The target was the SecDF P1 head subdomain domain-containing protein from Alphaproteobacteria.

Target sequence: MRRLFGGVAVALAAASPLTAPAAAEPVWLEVSQAISGTDQRSGQAVVNFILTTAGREVFARFTAAHVGRRIDIRVDGKTWLRPVIQEPVNGGIGQIPVPTVEAGRVLARRLATEGARLEVEAVE

Starting nanobody, numbered sequentially rather than by an antibody scheme: QVQLVESGGGSVQAGGSLRLSCVASGDLSSILYLGWFRQAPGKEREGVAALILEDGEAYYADSVKGRFTVSLDNAKNTVYLQMNSLKPEDTALYYCAAIDGSGPFSSLSSGTIYWGQGTQVTVSA

Folding the sequences together gives this model.
């Protein structure tokens, strides 16, 4: 029996369960140096960090694109700051308040370690 | 805009226990951690214990680790400090603190700290 085709496949564009959702992606910043410290007056422990030249340039572009937005600043997926960007940040230097000196030492050591991820992402 | 009210301080003999409470109120949406500081006579104020609010991870000063426990009741916005095996060196004015990590970011200082008025803990030998 020969096949007769009126059985034409209707070729509409495939339905898209594969359409990627629109998502903000985190931006990773390369850290040059991180040092724990203490504000003598309040006893507040802090970590000061300095980005590499590449990290500074990435962060300057990120902040320029997100003026007026709140962002997350994360180390290894954990949020440590959630600031609002008021203007582009070009200096490549930042400070993270931490709850204890011990937390600051852990965070500073982590930021100085290969493979650590200092990330920023816009919060909506 | 954050108000912090401590309670639970008092006098106890060495080896005893106390539980401090701190009720936080106001706009907590930008608070990153809640915790406890202390200041003994003649010493600098120091961080004792705190919780990161996002994941509940706790941090402790080395001098209190294993003896003190910080915890949070999210429903009541109350942070607790359970202090066990108390020593005379734990004698201090204890402050509840809330750390606000929001604001302009560049070369930020340590953020804004909201303080309670403090509650005295006295440990006698």

Every structure and every effect on binding described here was computed, and none was measured in an experiment.

## Mutant 1: positions 33, 57 and 101

We began with three changes to the binder: Tyr33 to Lys, Glu57 to Val and Gly101 to Asp. Tyr33, in CDR1, had rested against target Val98 and Pro99. Glu57, in CDR2, had formed a salt bridge with target Lys78, and Gly101, in CDR3, had brushed target Leu81, Arg82 and Pro83.

The combination was predicted to weaken binding, so the starting design stayed the current lead. No reliable binding geometry emerged. Losing an aromatic contact and a charge pair together may have been the cause.

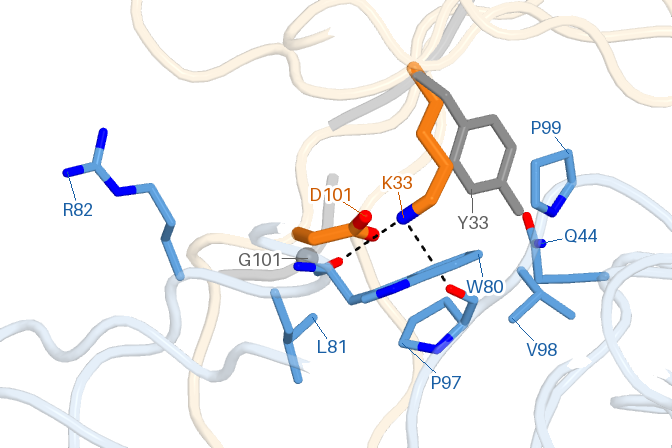
Tyr33 to Lys and Gly101 to Asp, with old side chains in gray, new ones in orange, and target residues including Arg82, Val98 and Pro99 in blue. Throughout, dashed lines are the polar contacts of just the one model drawn; the discussion ignores those that don't recur across predictions.

## Mutant 2: position 54

Glu54 to Asp shortened an acidic CDR2 side chain that had hydrogen-bonded to the backbone of target Thr79.

The change was predicted to be harmless and was not kept. Asp54 formed a salt bridge with target Arg82 instead, and binder Phe37 met target Gln44. One polar interaction had apparently replaced another of similar worth.

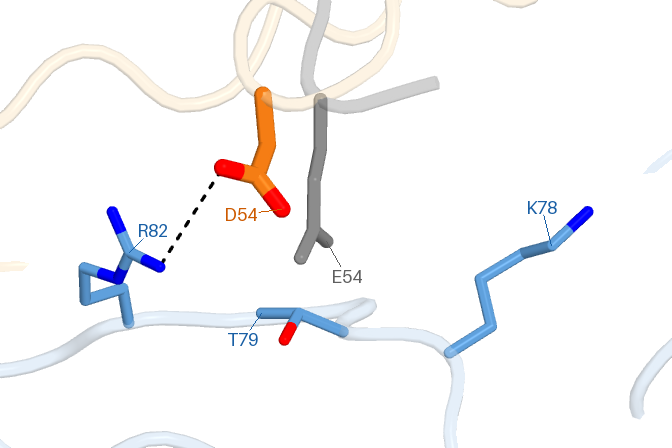
Glu54 to Asp beside target Lys78, Thr79 and Arg82.

## Mutant 3: positions 50, 52 and 59

Next came Ala50 to Ile, Ile52 to Asn and Tyr59 to Thr, all in CDR2. On the target, Ala50 had touched Pro99, Ile52 had lain against Lys78 and Trp80, and Tyr59 had covered Trp80, Pro99 and Ala103.

This mutant was expected to reduce affinity and was dropped. It could not be placed on the target with confidence. Small polar groups at 52 and 59 may have covered this largely nonpolar patch poorly, or Ile50 may have crowded it.

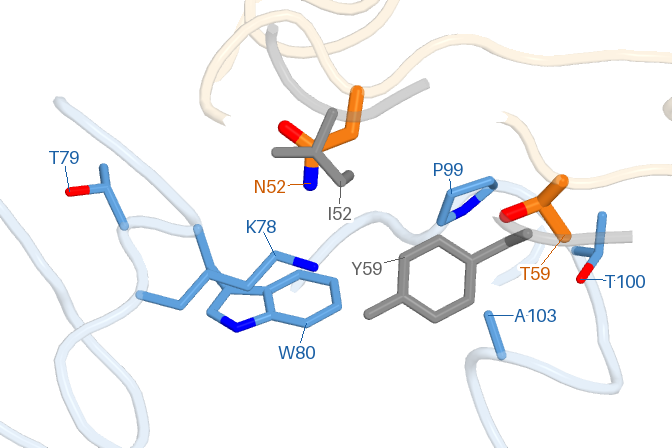
Tyr59 to Thr and Ile52 to Asn near target Lys78, Trp80, Pro99 and Ala103.

## Mutant 4: positions 106 and 110

In CDR3, Ser106 to Ala was paired with Ser110 to Arg. Ser106 had grazed target Gly94, while the backbone of Ser110 had hydrogen-bonded to target Gln95.

Predicted binding stayed about level, and the current lead stood. Ala106 skimmed target Val89, Arg110 found no lasting partner, and binder Phe37 reached target Gln44. Neither serine side chain seemed essential.

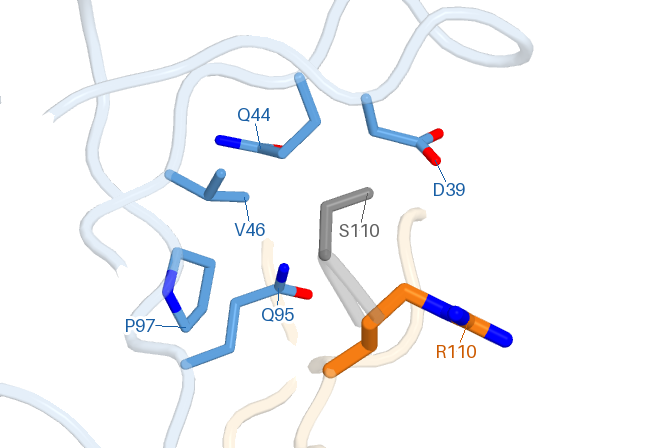
Ser110 to Arg with target Asp39, Gln44 and Gln95.

## Mutant 5: position 104

Pro104 to Ile replaced a CDR3 residue that had leaned on target Gln86.

This was predicted to be neutral and was left behind. Isoleucine made the same contact, suggesting that the loop did not need the rigid proline ring.

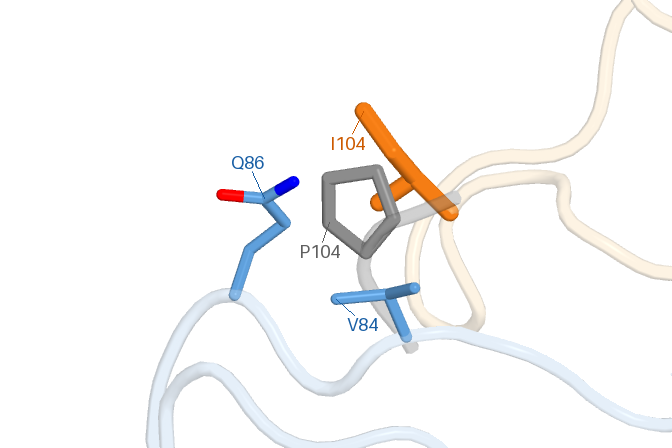
Pro104 to Ile next to target Val84 and Gln86.

## Mutant 6: position 33

Tyr33 to Trp enlarged the CDR1 ring that had sat against target Val98 and Pro99.

The change was predicted to strengthen binding, and this mutant became the current lead. Trp33 kept those contacts and extended to target Gln44. The broader indole probably buried more surface while preserving the favorable fit of an aromatic face against proline.

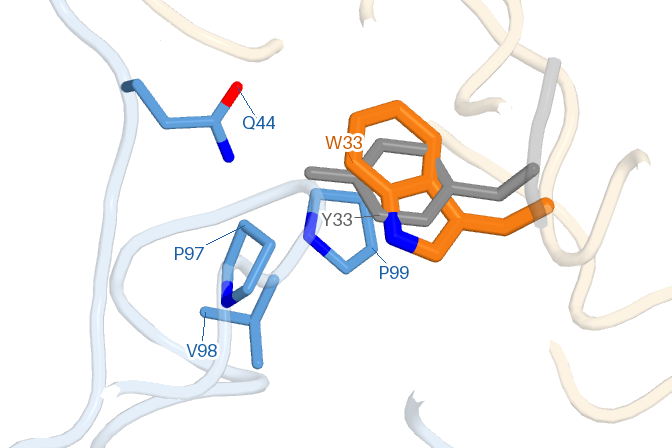
Tyr33 to Trp among target Gln44, Pro97, Val98 and Pro99.

## Mutant 7: positions 101 and 108

With Trp33 in place, CDR3 received Gly101 to Ser and Leu108 to Glu. Gly101 had shared a backbone hydrogen bond with target Arg82, and Leu108 had only just reached target Gln95.

Affinity was expected to stay much the same, and the pair was not adopted. Ser101 lay against Arg82 in place of the hydrogen bond. Glu108 stayed at the fringe, where its charge could presumably remain in water.

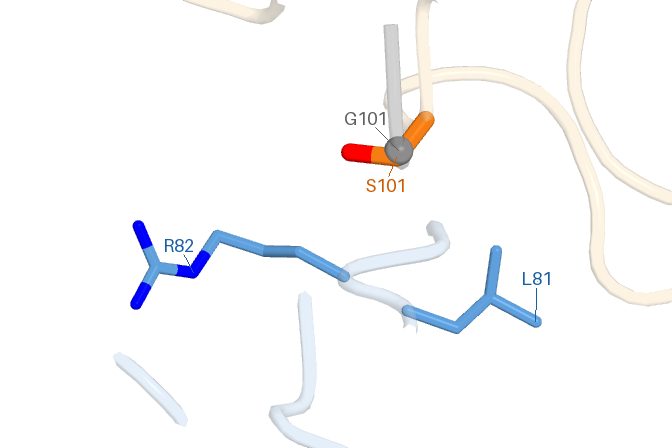
Gly101 to Ser beside target Leu81 and Arg82.

## Mutant 8: positions 55 and 105

Asp55 to Tyr came with Phe105 to Asn. Asp55, in CDR2, had paired with the charge of target Lys78. Phe105, in CDR3, had occupied a hydrophobic pocket lined by target Phe59, Ile73, Leu81, Pro83, Val89 and Gly94.

Together they were predicted to be harmful and were discarded. Tyr55 lay along Lys78 and hydrogen-bonded to the target backbone at Gly77 and Thr79, while binder Glu54 switched from Thr79 to target Arg82. Asn105 retained only a faint touch on Val89. The vacated pocket, the lost Asp55 charge, or both could have been responsible.

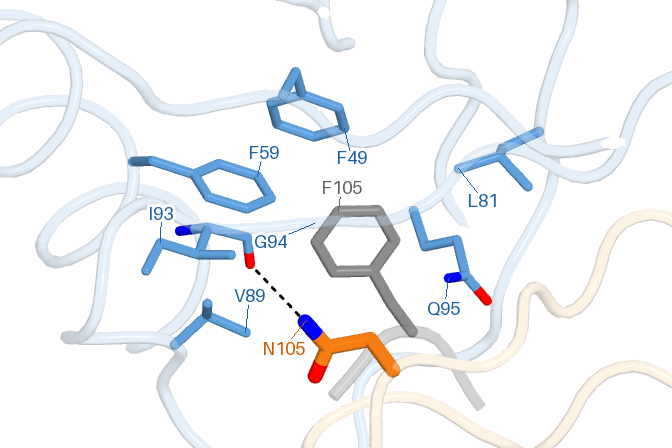
Phe105 to Asn with target Phe49, Phe59, Leu81 and Val89.

## Mutant 9: positions 101 and 104

Gly101 to Glu and Pro104 to Phe added bulk to CDR3, where the glycine had bonded to the backbone of target Arg82 and the proline had met target Gln86.

The pair was predicted to weaken binding and was set aside. Glu101 kept the backbone bond and gained salt bridges with target Arg70 and Arg82, but Phe104 left Gln86 and the whole binder shifted. Its Trp33, Ile99 and Phe105 lost target Val98, Pro97 and Leu81, respectively. New contacts, even well-matched charges, apparently did not repay the disturbed fit.

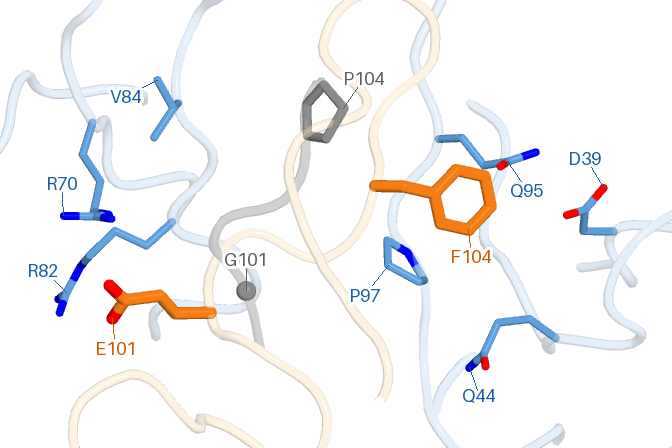
Gly101 to Glu and Pro104 to Phe with target Arg70, Arg82 and Gln95.

## Mutant 10: positions 103, 104 and 105

Three CDR3 neighbors changed: Gly103 to Arg, Pro104 to Gln and Phe105 to Tyr. Gly103 had skimmed target Pro83 and Val84, Pro104 had contacted target Gln86, and Phe105 had filled the pocket.

The trio was expected to reduce affinity, leaving the current lead in place. Arg103 and Gln104 made much the same contacts as before. Tyr105 held on to target Leu81 and Gly94 and bonded to the backbone of target Gln95, but lost the rest of the pocket, and binder Ile52 lost target Trp80. A hydroxyl is costly to bury, which may explain the displaced ring, though not necessarily the outcome.

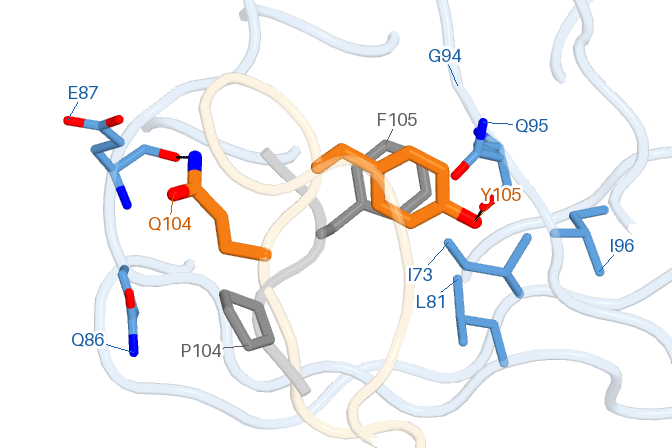
Phe105 to Tyr and Pro104 to Gln near target Leu81, Gln86, Gly94 and Gln95.

## Mutant 11: positions 52, 54 and 113

This mutant combined Ile52 to Tyr, Glu54 to Asp and Ile113 to Leu. In the current lead, Ile52 had touched target Trp80, Glu54 had bonded to the backbone of target Thr79, and Ile113, in CDR3, had met target Gln44.

The set was predicted to be helpful, and all three changes were carried forward. Tyr52 spanned target Lys78, Trp80 and Pro99, Asp54 formed a salt bridge with target Arg82, and Leu113 stayed on Gln44. Since Asp54 alone had earlier been neutral, the wider reach of tyrosine was a plausible contributor, but it was never tested separately.

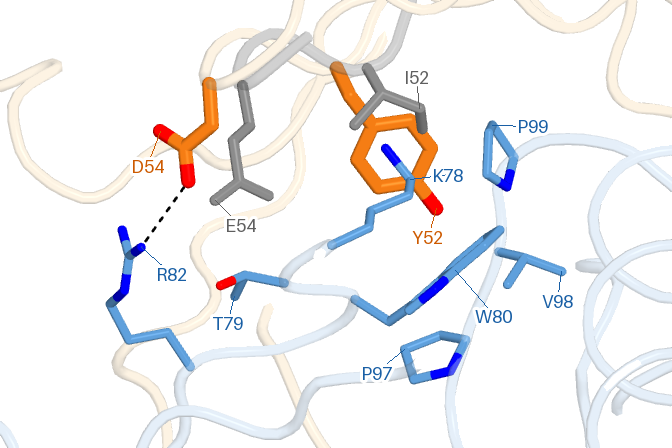
Ile52 to Tyr and Glu54 to Asp with target Lys78, Trp80, Arg82 and Pro99.

## Mutant 12: position 105

Phe105 to Lys put a charge in place of the pocket-filling residue, whose backbone had also bonded to that of target Val84.

Surprisingly, the change was predicted to be harmless, though it was not kept. Lys105 made no persistent contact, and binder Gly103, Pro104 and Ser107 let go of target Val84, Gln86 and Ile93. The contacts did not explain this result, which cautioned against calling Phe105 indispensable.

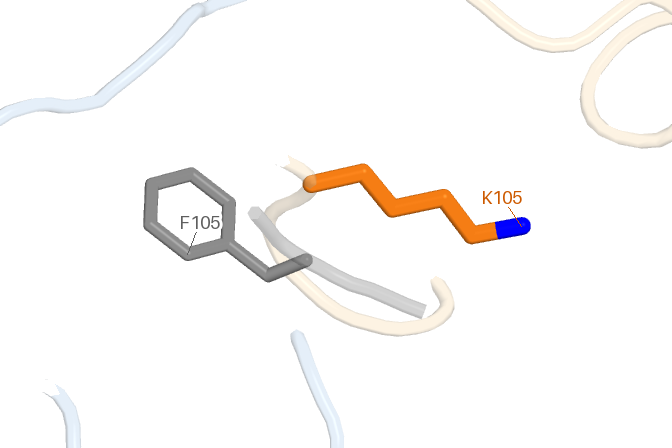
Phe105 to Lys, with the old binder laid onto the new pose and no target residue close enough to be drawn.

## Mutant 13: positions 32 and 57

Leu32 to Tyr was joined by Glu57 to Gln. Leu32, in CDR1, had nestled against target Leu81, and Glu57 had made a salt bridge with target Lys78.

Binding was predicted to weaken greatly, and the mutant was rejected. There was no trustworthy complex to inspect. Tyrosine may have been too large beside Leu81, and glutamine lacked the charge that complemented Lys78, but the two effects could not be separated.

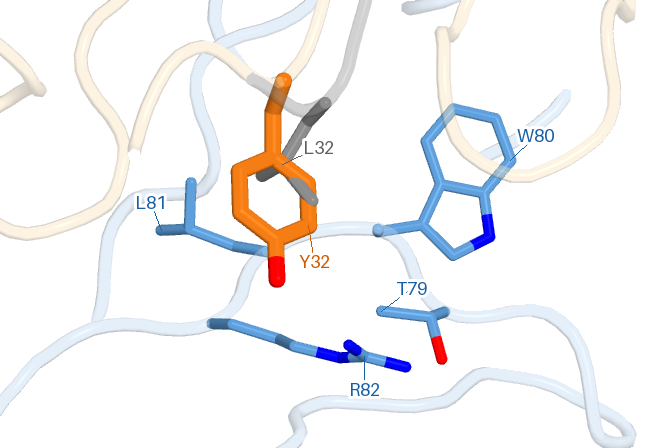
Leu32 to Tyr near target Thr79, Trp80, Leu81 and Arg82.

## Mutant 14: positions 104, 105 and 113

Pro104 to Ile, Phe105 to Leu and Leu113 to Val altered CDR3 residues that had contacted the target's Gln86, hydrophobic pocket and Gln44, respectively.

These were predicted to be harmful and went no further. Ile104 and Val113 kept their partners, but Leu105 reached only target Phe59 and Pro83, and binder Ser107 lost target Ile93. Poorer pocket filling alone was a doubtful explanation, since lysine had left the pocket entirely without penalty.

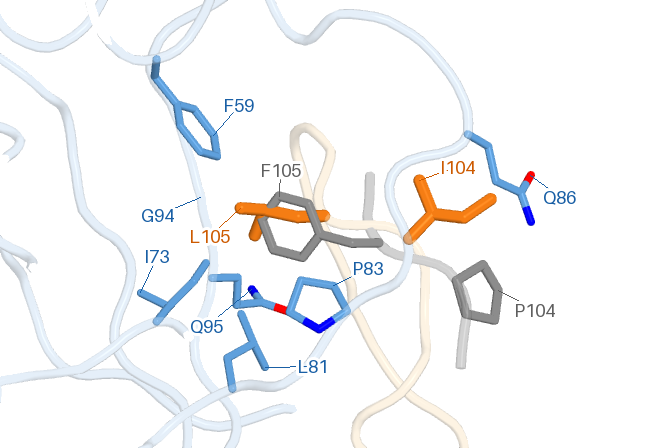
Phe105 to Leu and Pro104 to Ile with target Phe59, Pro83 and Gln86.

## Mutant 15: positions 33 and 101

Trp33 to Val accompanied Gly101 to Asp. The tryptophan had covered target Val98 and Pro99, while the glycine had lightly touched target Leu81, Arg82 and Pro83.

The changes were expected to reduce affinity and were not retained. Asp101 pressed against Leu81 and Arg82 and bonded to the latter's backbone, but Val33 reached only Pro99, and binder Ser107 lost target Ile93. This fitted a preference for a large ring at 33, although the aspartate could also have carried a cost.

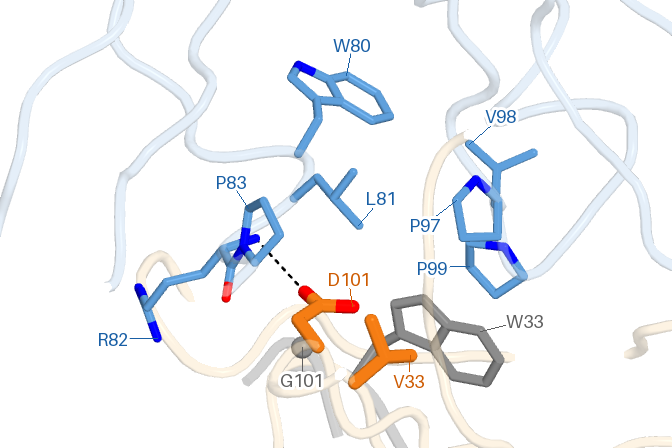
Gly101 to Asp and Trp33 to Val with target Leu81, Arg82, Val98 and Pro99.

## Mutant 16: position 52

Tyr52 to Trp enlarged the CDR2 ring that had bridged target Lys78, Trp80 and Pro99.

Weaker binding was predicted, so tyrosine stayed. Trp52 kept Lys78 and Trp80 but lost Pro99, and binder Asp54 lost its salt bridge with target Arg82, although binder Leu108 gained a backbone bond to target Gln95. The indole was probably too bulky to settle as tyrosine had.

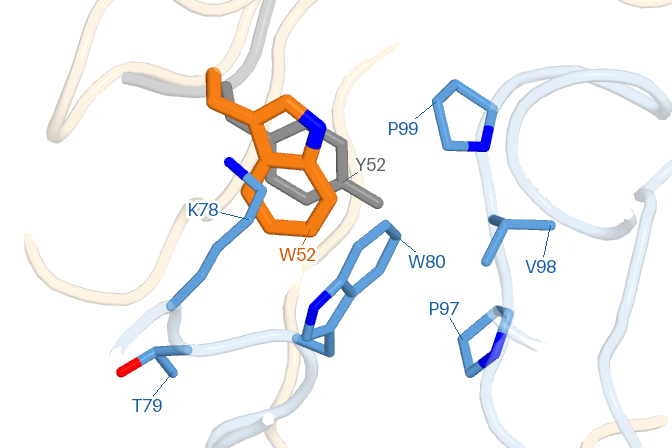
Tyr52 to Trp beside target Lys78, Trp80 and Pro99.

## Mutant 17: position 59

Tyr59 to Gly removed a CDR2 side chain that had lain across target Lys78, Trp80 and Ala103.

This was predicted to be harmful, and the current lead stood. Gly59 merely grazed target Thr100. Binder Leu32 and Trp33 picked up Trp80 while giving up target Leu81 and Val98, and binder Tyr52 lost Trp80. The Tyr59 ring seemed both to supply contact and to keep the other residues in register.

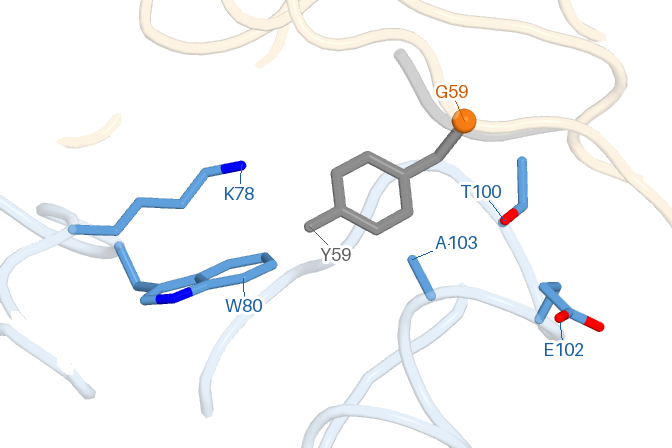
Tyr59 to Gly with target Lys78, Trp80, Thr100 and Ala103.

## Mutant 18: positions 108 and 109

Leu108 to Glu and Ser109 to Phe changed two CDR3 residues that had made only glancing contact with target Gln95.

The pair was expected to enhance affinity, and both entered the current lead. Glu108 remained peripheral, whereas Phe109 settled against target Asp39, Gln44 and Pro97. Its backbone bonded to Gln95 as binder Ser110 lost its own bond there. Binder Phe37 and Tyr59 also gained target Pro99 and Val106, respectively. The contacts suggested that the new ring covered unused surface, though Phe109 was not tested alone.

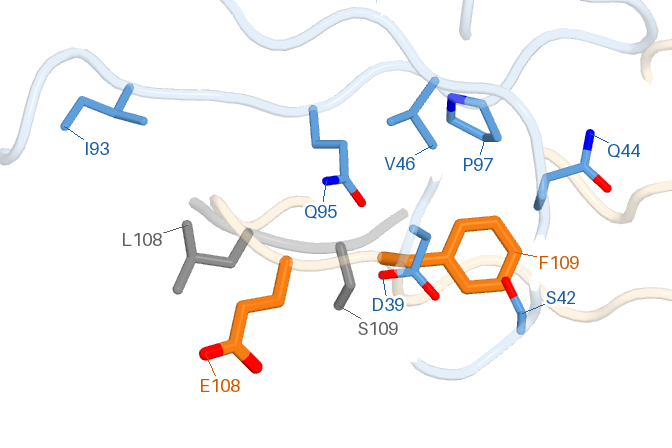
Ser109 to Phe and Leu108 to Glu with target Asp39, Gln44, Gln95 and Pro97.

## The overall lead and its lessons

Mutant 18 was the best design, predicted to bind far more strongly than the start. It carried Tyr33 to Trp, Ile52 to Tyr, Glu54 to Asp, Leu108 to Glu, Ser109 to Phe and Ile113 to Leu.

Final sequence: QVQLVESGGGSVQAGGSLRLSCVASGDLSSILWLGWFRQAPGKEREGVAALYLDDGEAYYADSVKGRFTVSLDNAKNTVYLQMNSLKPEDTALYYCAAIDGSGPFSSEFSGTLYWGQGTQVTVSA

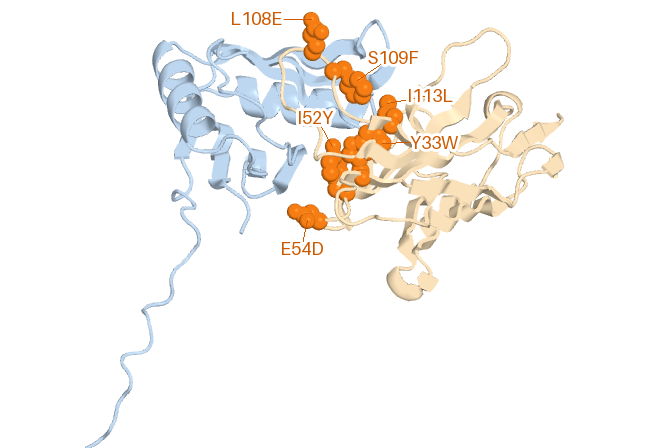
The final complex, with the target in pale blue, the binder in pale orange and side chains that differ from the start as orange spheres.

The predictions favored aromatic rings of suitable size over the target surface around Trp80 and Pro99: tryptophan at binder position 33 and tyrosine at 52 and 59, each supported by a single change. The favored design also had Phe109 against target Gln44 and Pro97, Leu32 against target Leu81, and acidic residues at 54, 55 and 57 facing target Arg82 and Lys78, although the evidence for these came mostly from combined changes. Phenylalanine at 105 filled the target's hydrophobic pocket most fully, but the tolerated lysine left its importance uncertain.

Binder positions 104, 106, 108 and 110 accepted some variation, while 101 fared best as glycine or serine. The predictions argued against stripping the ring from 59 or enlarging 52 to tryptophan. More tentatively, they argued against losing the ring at 33, placing an acid at 101, or adding bulk at 32 while removing the charge at 57.